# Mutations in a minibinder against a Pseudomonas SPOR domain-containing protein

The starting design is a 66-residue minibinder that lays two helices against its target, a SPOR domain-containing protein from Pseudomonas. All structures and binding outcomes here are computed predictions, not laboratory measurements.

Target sequence: MPKPAEVAVAKPAAPAPTPAPVKPAQGATATGDWYAQQPASRYALQILGSRSEANIQALVREGGGDYRYFKKVHQGQPLFVLTYGSFASRDAAQAAVKTLPAKLQAGKPWPRTLGSIQQEMRR

Starting binder: QSALADIHLILIEIFVRRFRRELRELGPAAGNPEAVRAVRRRLMAQLIEEMRVNRELLREEEEAEQ

The predicted pose of the binder on its target:
Amino acid sequence: MPKPAEVAVAKPAAPAPTPAPVKPAQGATATGDWYAQQPASRYALQILGSRSEANIQALVREGGGDYRYFKKVHQGQPLFVLTYGSFASRDAAQAAVKTLPAKLQAGKPWPRTLGSIQQEMRR
Amino acid sequence: QSALADIHLILIEIFVRRFRRELRELGPAAGNPEAVRAVRRRLMAQLIEEMRVNRELLREEEEAEQ
Repeated sequence: MPKPAEVAVAKPAAPAPTPAPVKPAQGATATGDWYAQQPASRYALQILGSRSEANIQALVREGGGDYRYFKKVHQGQPLFVLTYGSFASRDAAQAAVKTLPAKLQAGKPWPRTLGSIQQEMRR
Repeated sequence: QSALADIHLILIEIFVRRFRRELRELGPAAGNPEAVRAVRRRLMAQLIEEMRVNRELLREEEEAEQ
């Protein structure tokens, strides 16, 4: 009965399920390439901004996982914006809020499209 | 709904941690009240700017979602 026929299948997997393996080691500096490579229709959770890149980097380091930040120009000066994740829909992003630390949930992260983030990165 | 107030609490916590760290880095100078006040004044000014910026970000995001 161990006729493991479960194997002989999915040879023609047309979609490459290569998840872009997002390594935390690549986020030491501003992660603009990651944002630019995301499909514009996906959503990220915006959490907060800071004039201090060091403060944002510390938050990314403490959070690990899917925390990233991008740089934009706001009122003529650099601003660094912390985000979480990349989700296929607004509802998926909203549901992910529950997985954040309680104090960040209290900040009520905003789902926003990666396309809108890409535009802000261009100034 | 006071998402802004909750963000301010996060910013205050960052300020408190930064203040404690900078007091520790003062070493013996932490016994000088003027040195401590200078650190507090600078970090408080930064906190005020952070609160202002995040108020603007939330307002801008709400308008964009509208």

The binder's first helix lies along helical parts of the target, around N55 to E62 and K103 to G107. Its second helix crosses target strands bearing G49, S50, H74, L79 and W110, and meets the target's loop residue R51. Each trial mutates the template, meaning the best binder so far.

## Trial 1: R to V at position 17

Problem: Binder R17, in the first helix, forms a salt bridge with target E62 but lies near the positive target K103. Does valine do anything to predicted binding?

Solution: Not really; the prediction is about the same, and the template stays. V17 has no lasting target contact. Losing an attraction and a repulsion together may roughly cancel out.

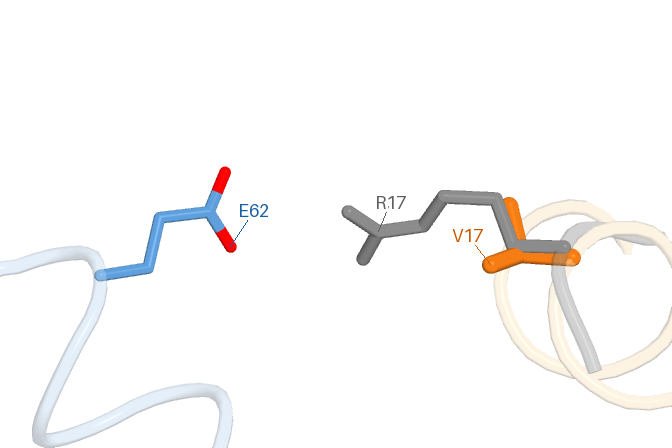
R to V at position 17, with the old side chain in gray, the new one in orange and target E62 in blue. Dashes in these pictures mark polar contacts in a single prediction; the description keeps to bonds found in a majority of the models.

## Trial 2: L to N at position 57

Problem: Binder L57, in the second helix, rests against target L79. Is predicted binding stronger or weaker with asparagine?

Solution: Far weaker in the prediction, so L57 stays. The variant cannot be placed reliably on the target. A polar amide is probably a poor substitute where two hydrophobic leucines meet.

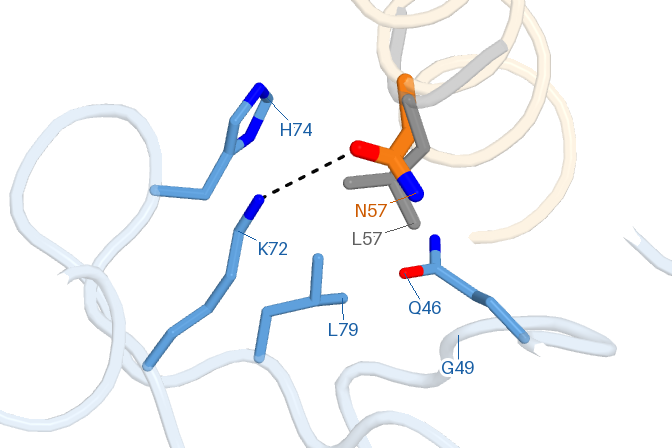
L to N at position 57, with target Q46, G49, K72, H74 and L79.

## Trial 3: E to Q at position 50

Problem: Binder E50, in the second helix, sits against target S50 and hydrogen bonds to both that serine and the backbone of target R51. Is the glutamine variant predicted to be a poorer binder than the template?

Solution: Yes, it is modelled as poorer and is dropped. Q50 keeps the serine contacts but loses the backbone bond. A neutral amide may accept that bond less readily than a charged carboxylate.

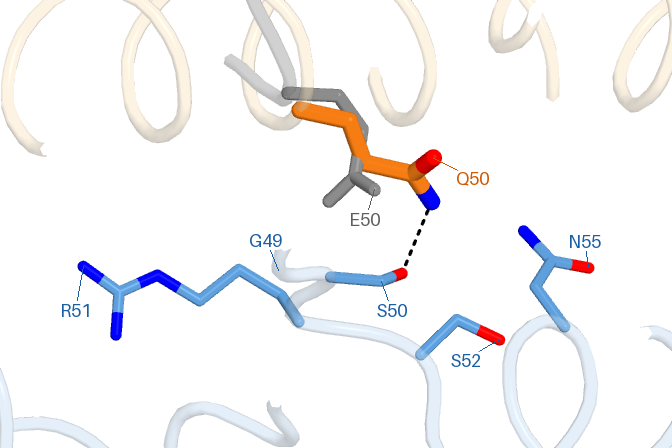
E to Q at position 50, with target G49, S50, R51, S52 and N55.

## Trial 4: E to W at position 50

Problem: Tryptophan replaces binder E50, the hydrogen-bonding partner of target S50 and the R51 backbone. Does this weaken predicted binding?

Solution: Yes, predicted binding falls sharply, and the template is unchanged. No dependable bound arrangement emerges. The large ring probably neither fits the site nor replaces the carboxylate's bonds.

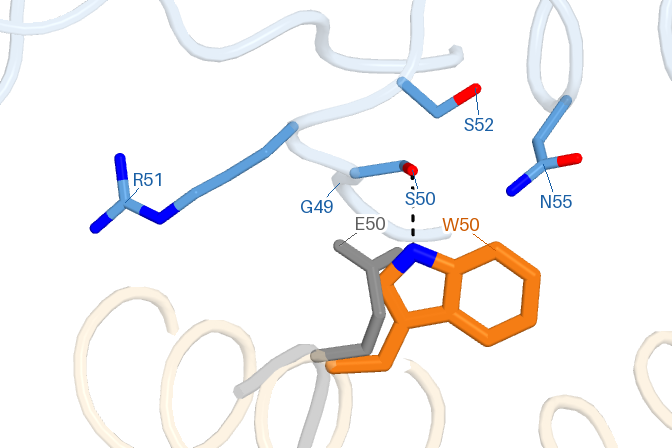
E to W at position 50, with target S50, R51 and their neighbours.

## Trial 5: V to Y at position 53

Problem: Binder V53, in the second helix, nestles against target R51 and L79. Does tyrosine affect predicted binding at all?

Solution: Yes, it is predicted to weaken binding greatly, so V53 stays. The binder's placement becomes uncertain. A space that suits compact valine may be too tight for an aromatic ring.

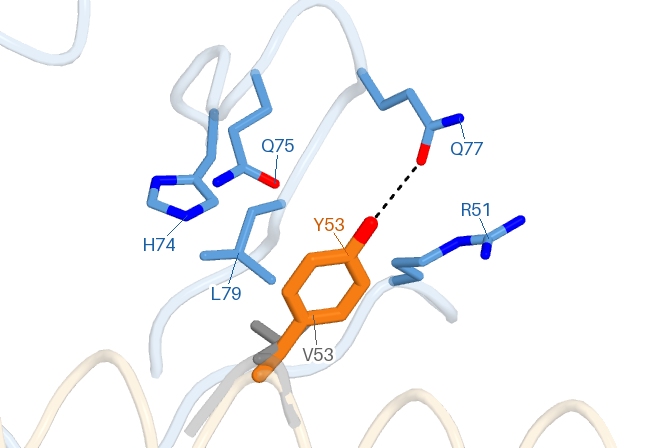
V to Y at position 53, with target R51, H74, Q75, Q77 and L79.

## Trial 6: E to H at position 50

Problem: Binder E50, bonded to target S50 and the R51 backbone, becomes histidine. Which word fits the predicted binding: stronger or weaker?

Solution: Weaker, as computed, and the mutation is set aside. H50 keeps both hydrogen bonds and also leans on target R51, so the contacts alone do not explain the result. Losing negative charge near that arginine may be the cost.

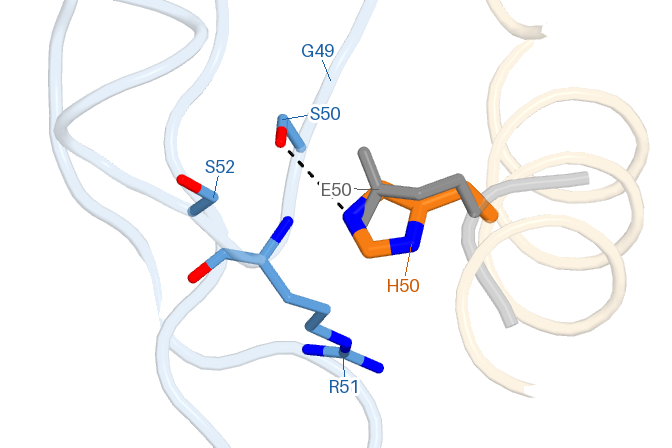
E to H at position 50, with target G49, S50, R51 and S52.

## Trial 7: N to A at position 54

Problem: Binder N54, in the second helix, hydrogen bonds to the backbone of target G49. Is the alanine variant expected to bind more poorly than the template?

Solution: Yes, it is a far poorer predicted binder, so N54 stays. The variant has no trustworthy position on the target. Alanine's methyl group cannot hydrogen bond, which suggests that the amide anchors the helix to this strand.

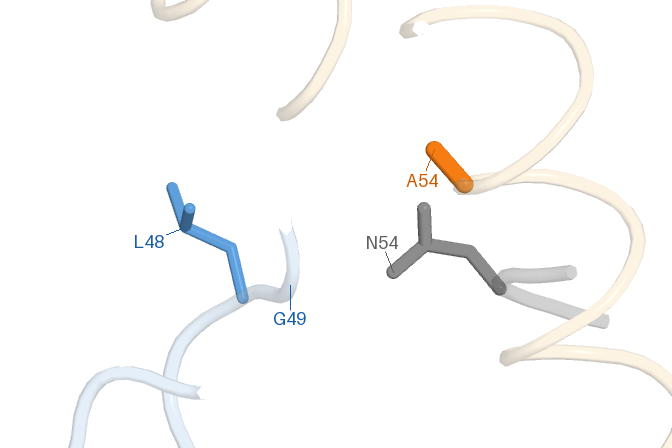
N to A at position 54, with target L48 and G49.

## Trial 8: L to F at position 58

Problem: Binder L58, in the second helix, has no consistent target contact. Does phenylalanine weaken predicted binding?

Solution: No, predicted binding looks unaffected, and the template keeps L58. F58 only grazes target W110, apparently too lightly for the two rings to gain much from each other.

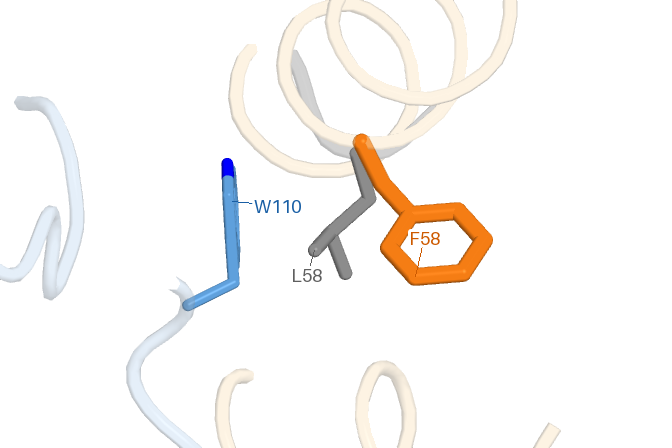
L to F at position 58, with target W110.

## Trial 9: E to R at position 61

Problem: Binder E61, in the second helix, just brushes target Q46 and R112. Does reversing its charge with arginine do anything to predicted binding?

Solution: Yes, it greatly strengthens predicted binding, and this variant becomes the template. R61 hydrogen bonds to the backbone of target K108 and lies against target W110. Arginine's reach and flat, positive tip probably suit both a backbone carbonyl and an aromatic ring.

Elsewhere, binder A64 now meets target W110, and binder E60 gains a salt bridge with target K72 while nearing the negative target E120. Binder I10 loses its contact with target L104.

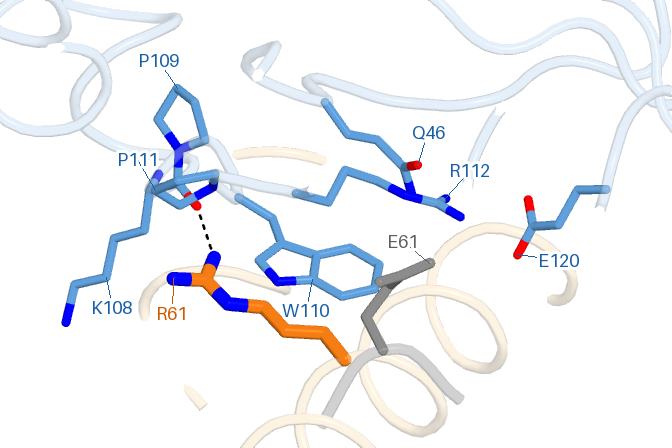
E to R at position 61, with target residues including Q46, K108, W110 and R112.

## Trial 10: N to Y at position 54

Problem: Tyrosine replaces binder N54, which bonds to the backbone of target G49. Is predicted binding stronger or weaker?

Solution: Much weaker in the prediction, so N54 is retained. Y54 loses the bond and merely skims target G107, while binder E60 parts from target K72 and E120. Together with the alanine result, this suggests a need for a small, precisely placed hydrogen-bonding group.

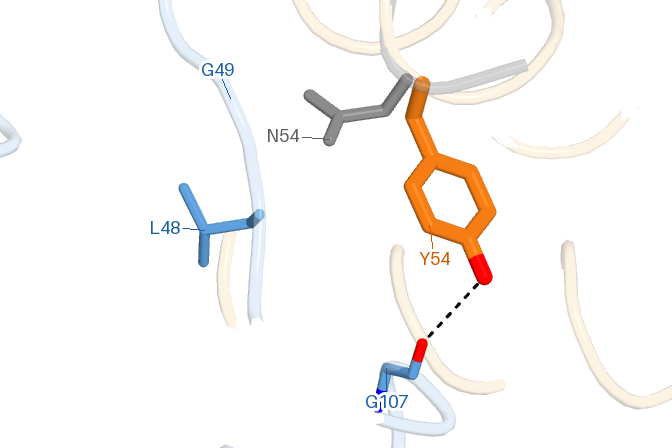
N to Y at position 54, with target L48, G49 and G107.

## Trial 11: I to V at position 14

Problem: Binder I14, in the first helix, touches target N55 and L59. Is the valine variant a poorer predicted binder than the template?

Solution: No, it is modelled as about equivalent, and I14 stays. The shorter V14 still reaches target N55 but not L59, so that hydrophobic contact seems to contribute little. Binder E60 also moves away from target E120.

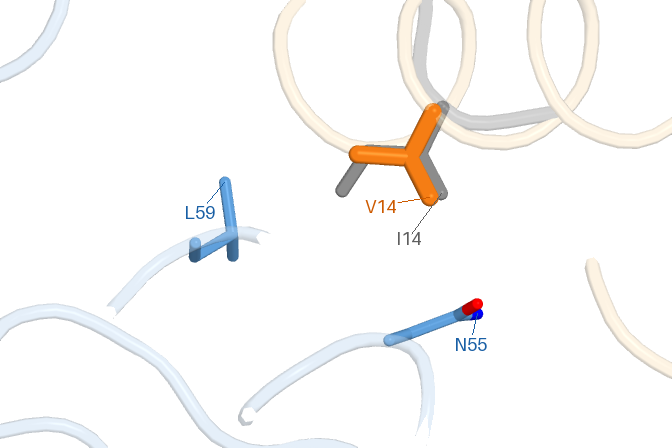
I to V at position 14, with target N55 and L59.

## Trial 12: R to N at position 18

Problem: Binder R18, in the first helix, hydrogen bonds to target N55. Does asparagine weaken predicted binding?

Solution: No, it strengthens predicted binding, and N18 joins R61 in the template. N18 bonds to the same target residue, so the contacts leave the gain unexplained. A shorter side chain may give up less freedom in making the bond.

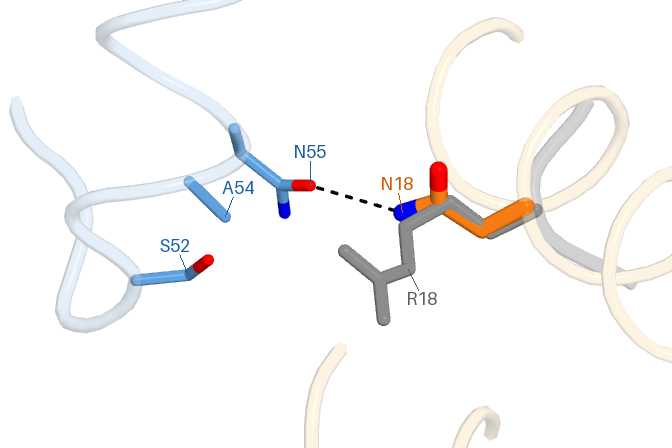
R to N at position 18, with target S52, A54 and N55.

## Trial 13: E to D at position 50

Problem: Binder E50 still rests on target S50 and bonds to it and the R51 backbone. Does aspartate, one carbon shorter, change predicted binding at all?

Solution: Yes, predicted binding strengthens, and D50 enters the template. Its contacts match those of glutamate and offer no direct explanation. Plausibly, aspartate holds the same charge in place with less flexibility.

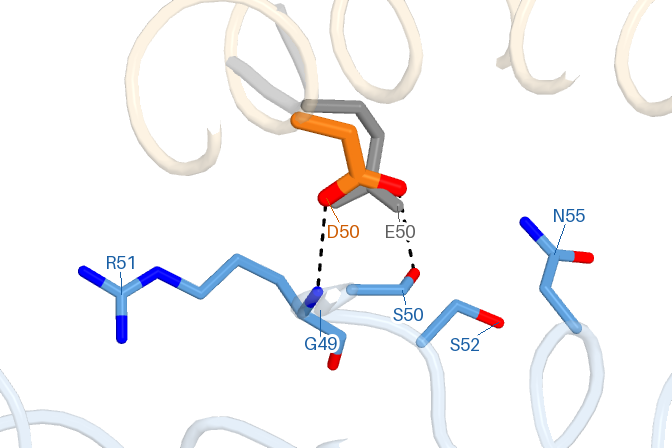
E to D at position 50, with target G49, S50, R51, S52 and N55.

## Trial 14: I to W at position 7

Problem: In the template, binder I7 in the first helix makes only glancing contact with target I47, L48 and G107. Does tryptophan make predicted binding stronger or weaker?

Solution: Weaker, as modelled, so I7 stays. W7 settles against target L48 and binder I10 reaches target L59, but binder A3 loses contact with target G107 and K108. The bulky ring may lever the start of the helix away.

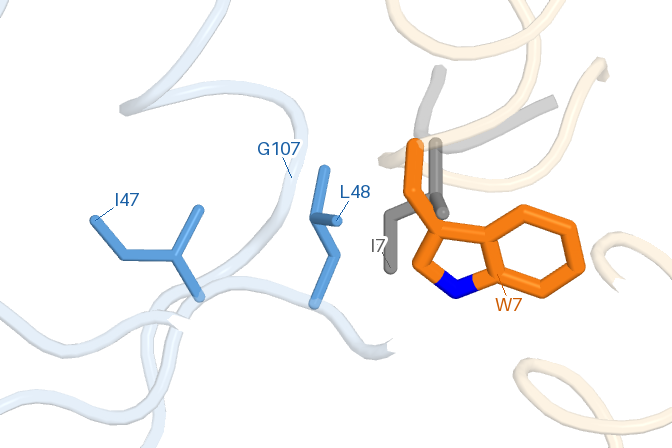
I to W at position 7, with target I47, L48 and G107.

## Trial 15: D to T at position 50

Problem: Binder D50 lies against target S50 and hydrogen bonds to it and the R51 backbone. Is the threonine variant predicted to bind more poorly than the template?

Solution: Yes, it is a poorer predicted binder, and D50 stays. T50 still touches the serine but makes neither bond, probably because it lacks the carboxylate's reach and charge. Binder E60 also loses its bond to target H74 and approaches target E120.

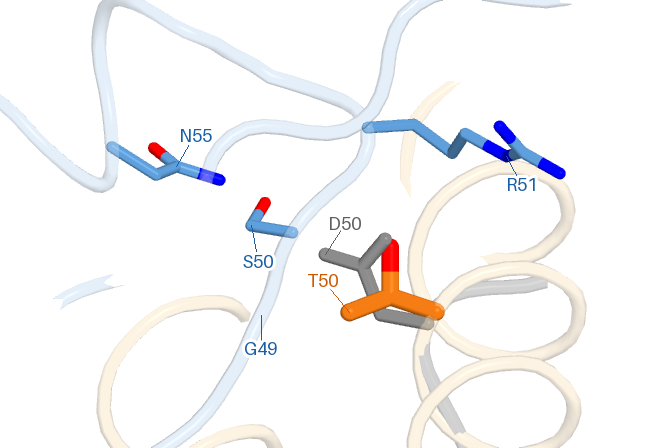
D to T at position 50, with target G49, S50, R51 and N55.

## Trial 16: D to S at position 50

Problem: Serine replaces binder D50, the partner of target S50 and the R51 backbone. Does it weaken predicted binding?

Solution: Yes, predicted binding weakens, and the template stands. The new serine scarcely reaches either target residue, and binder E60 again nears target E120. As with threonine, a short hydroxyl side chain seems unable to stand in for the acid.

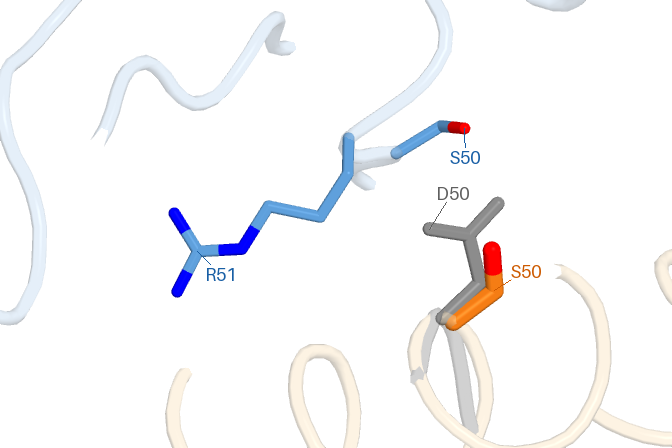
D to S at position 50, with the old binder laid onto the new pose beside target S50 and R51.

## The resulting design

The best design of the series carries R to N at position 18, E to D at position 50 and E to R at position 61. It is predicted to bind far better than the starting design, and its interface is modelled with confidence.

Final binder: QSALADIHLILIEIFVRNFRRELRELGPAAGNPEAVRAVRRRLMAQLIEDMRVNRELLREREEAEQ

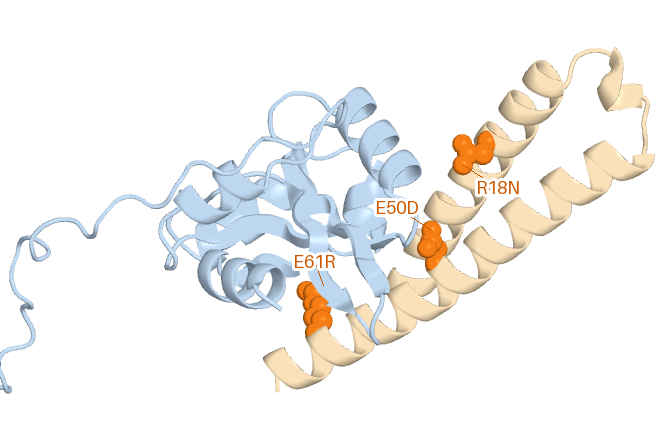
The whole final complex, with the target in pale blue, the binder in pale orange and side chains that differ from the start as orange spheres.

## What this target wants from a binder

The predictions give most weight to the binder's second helix. At position 50 they favor an acid, preferably aspartate, facing target S50 and the R51 backbone. They favor compact valine at 53 and hydrophobic leucine at 57, both against target L79, and asparagine at 54 for the backbone of target G49. Arginine at 61, reaching target W110 and the K108 backbone, gives the largest predicted gain.

On the first helix, the predictions prefer asparagine to arginine at position 18, opposite target N55. They tolerate valine at 14 or 17, as they do phenylalanine at 58 on the second helix.

The predictions argue against large aromatic residues at binder positions 7, 50, 53 and 54, against an uncharged residue at 50, against removing the amide at 54, and against polar asparagine at 57. Added contacts alone do not ensure a gain: what the predictions favor is side chains that fit the available space and preserve hydrogen bonds to the target's backbone.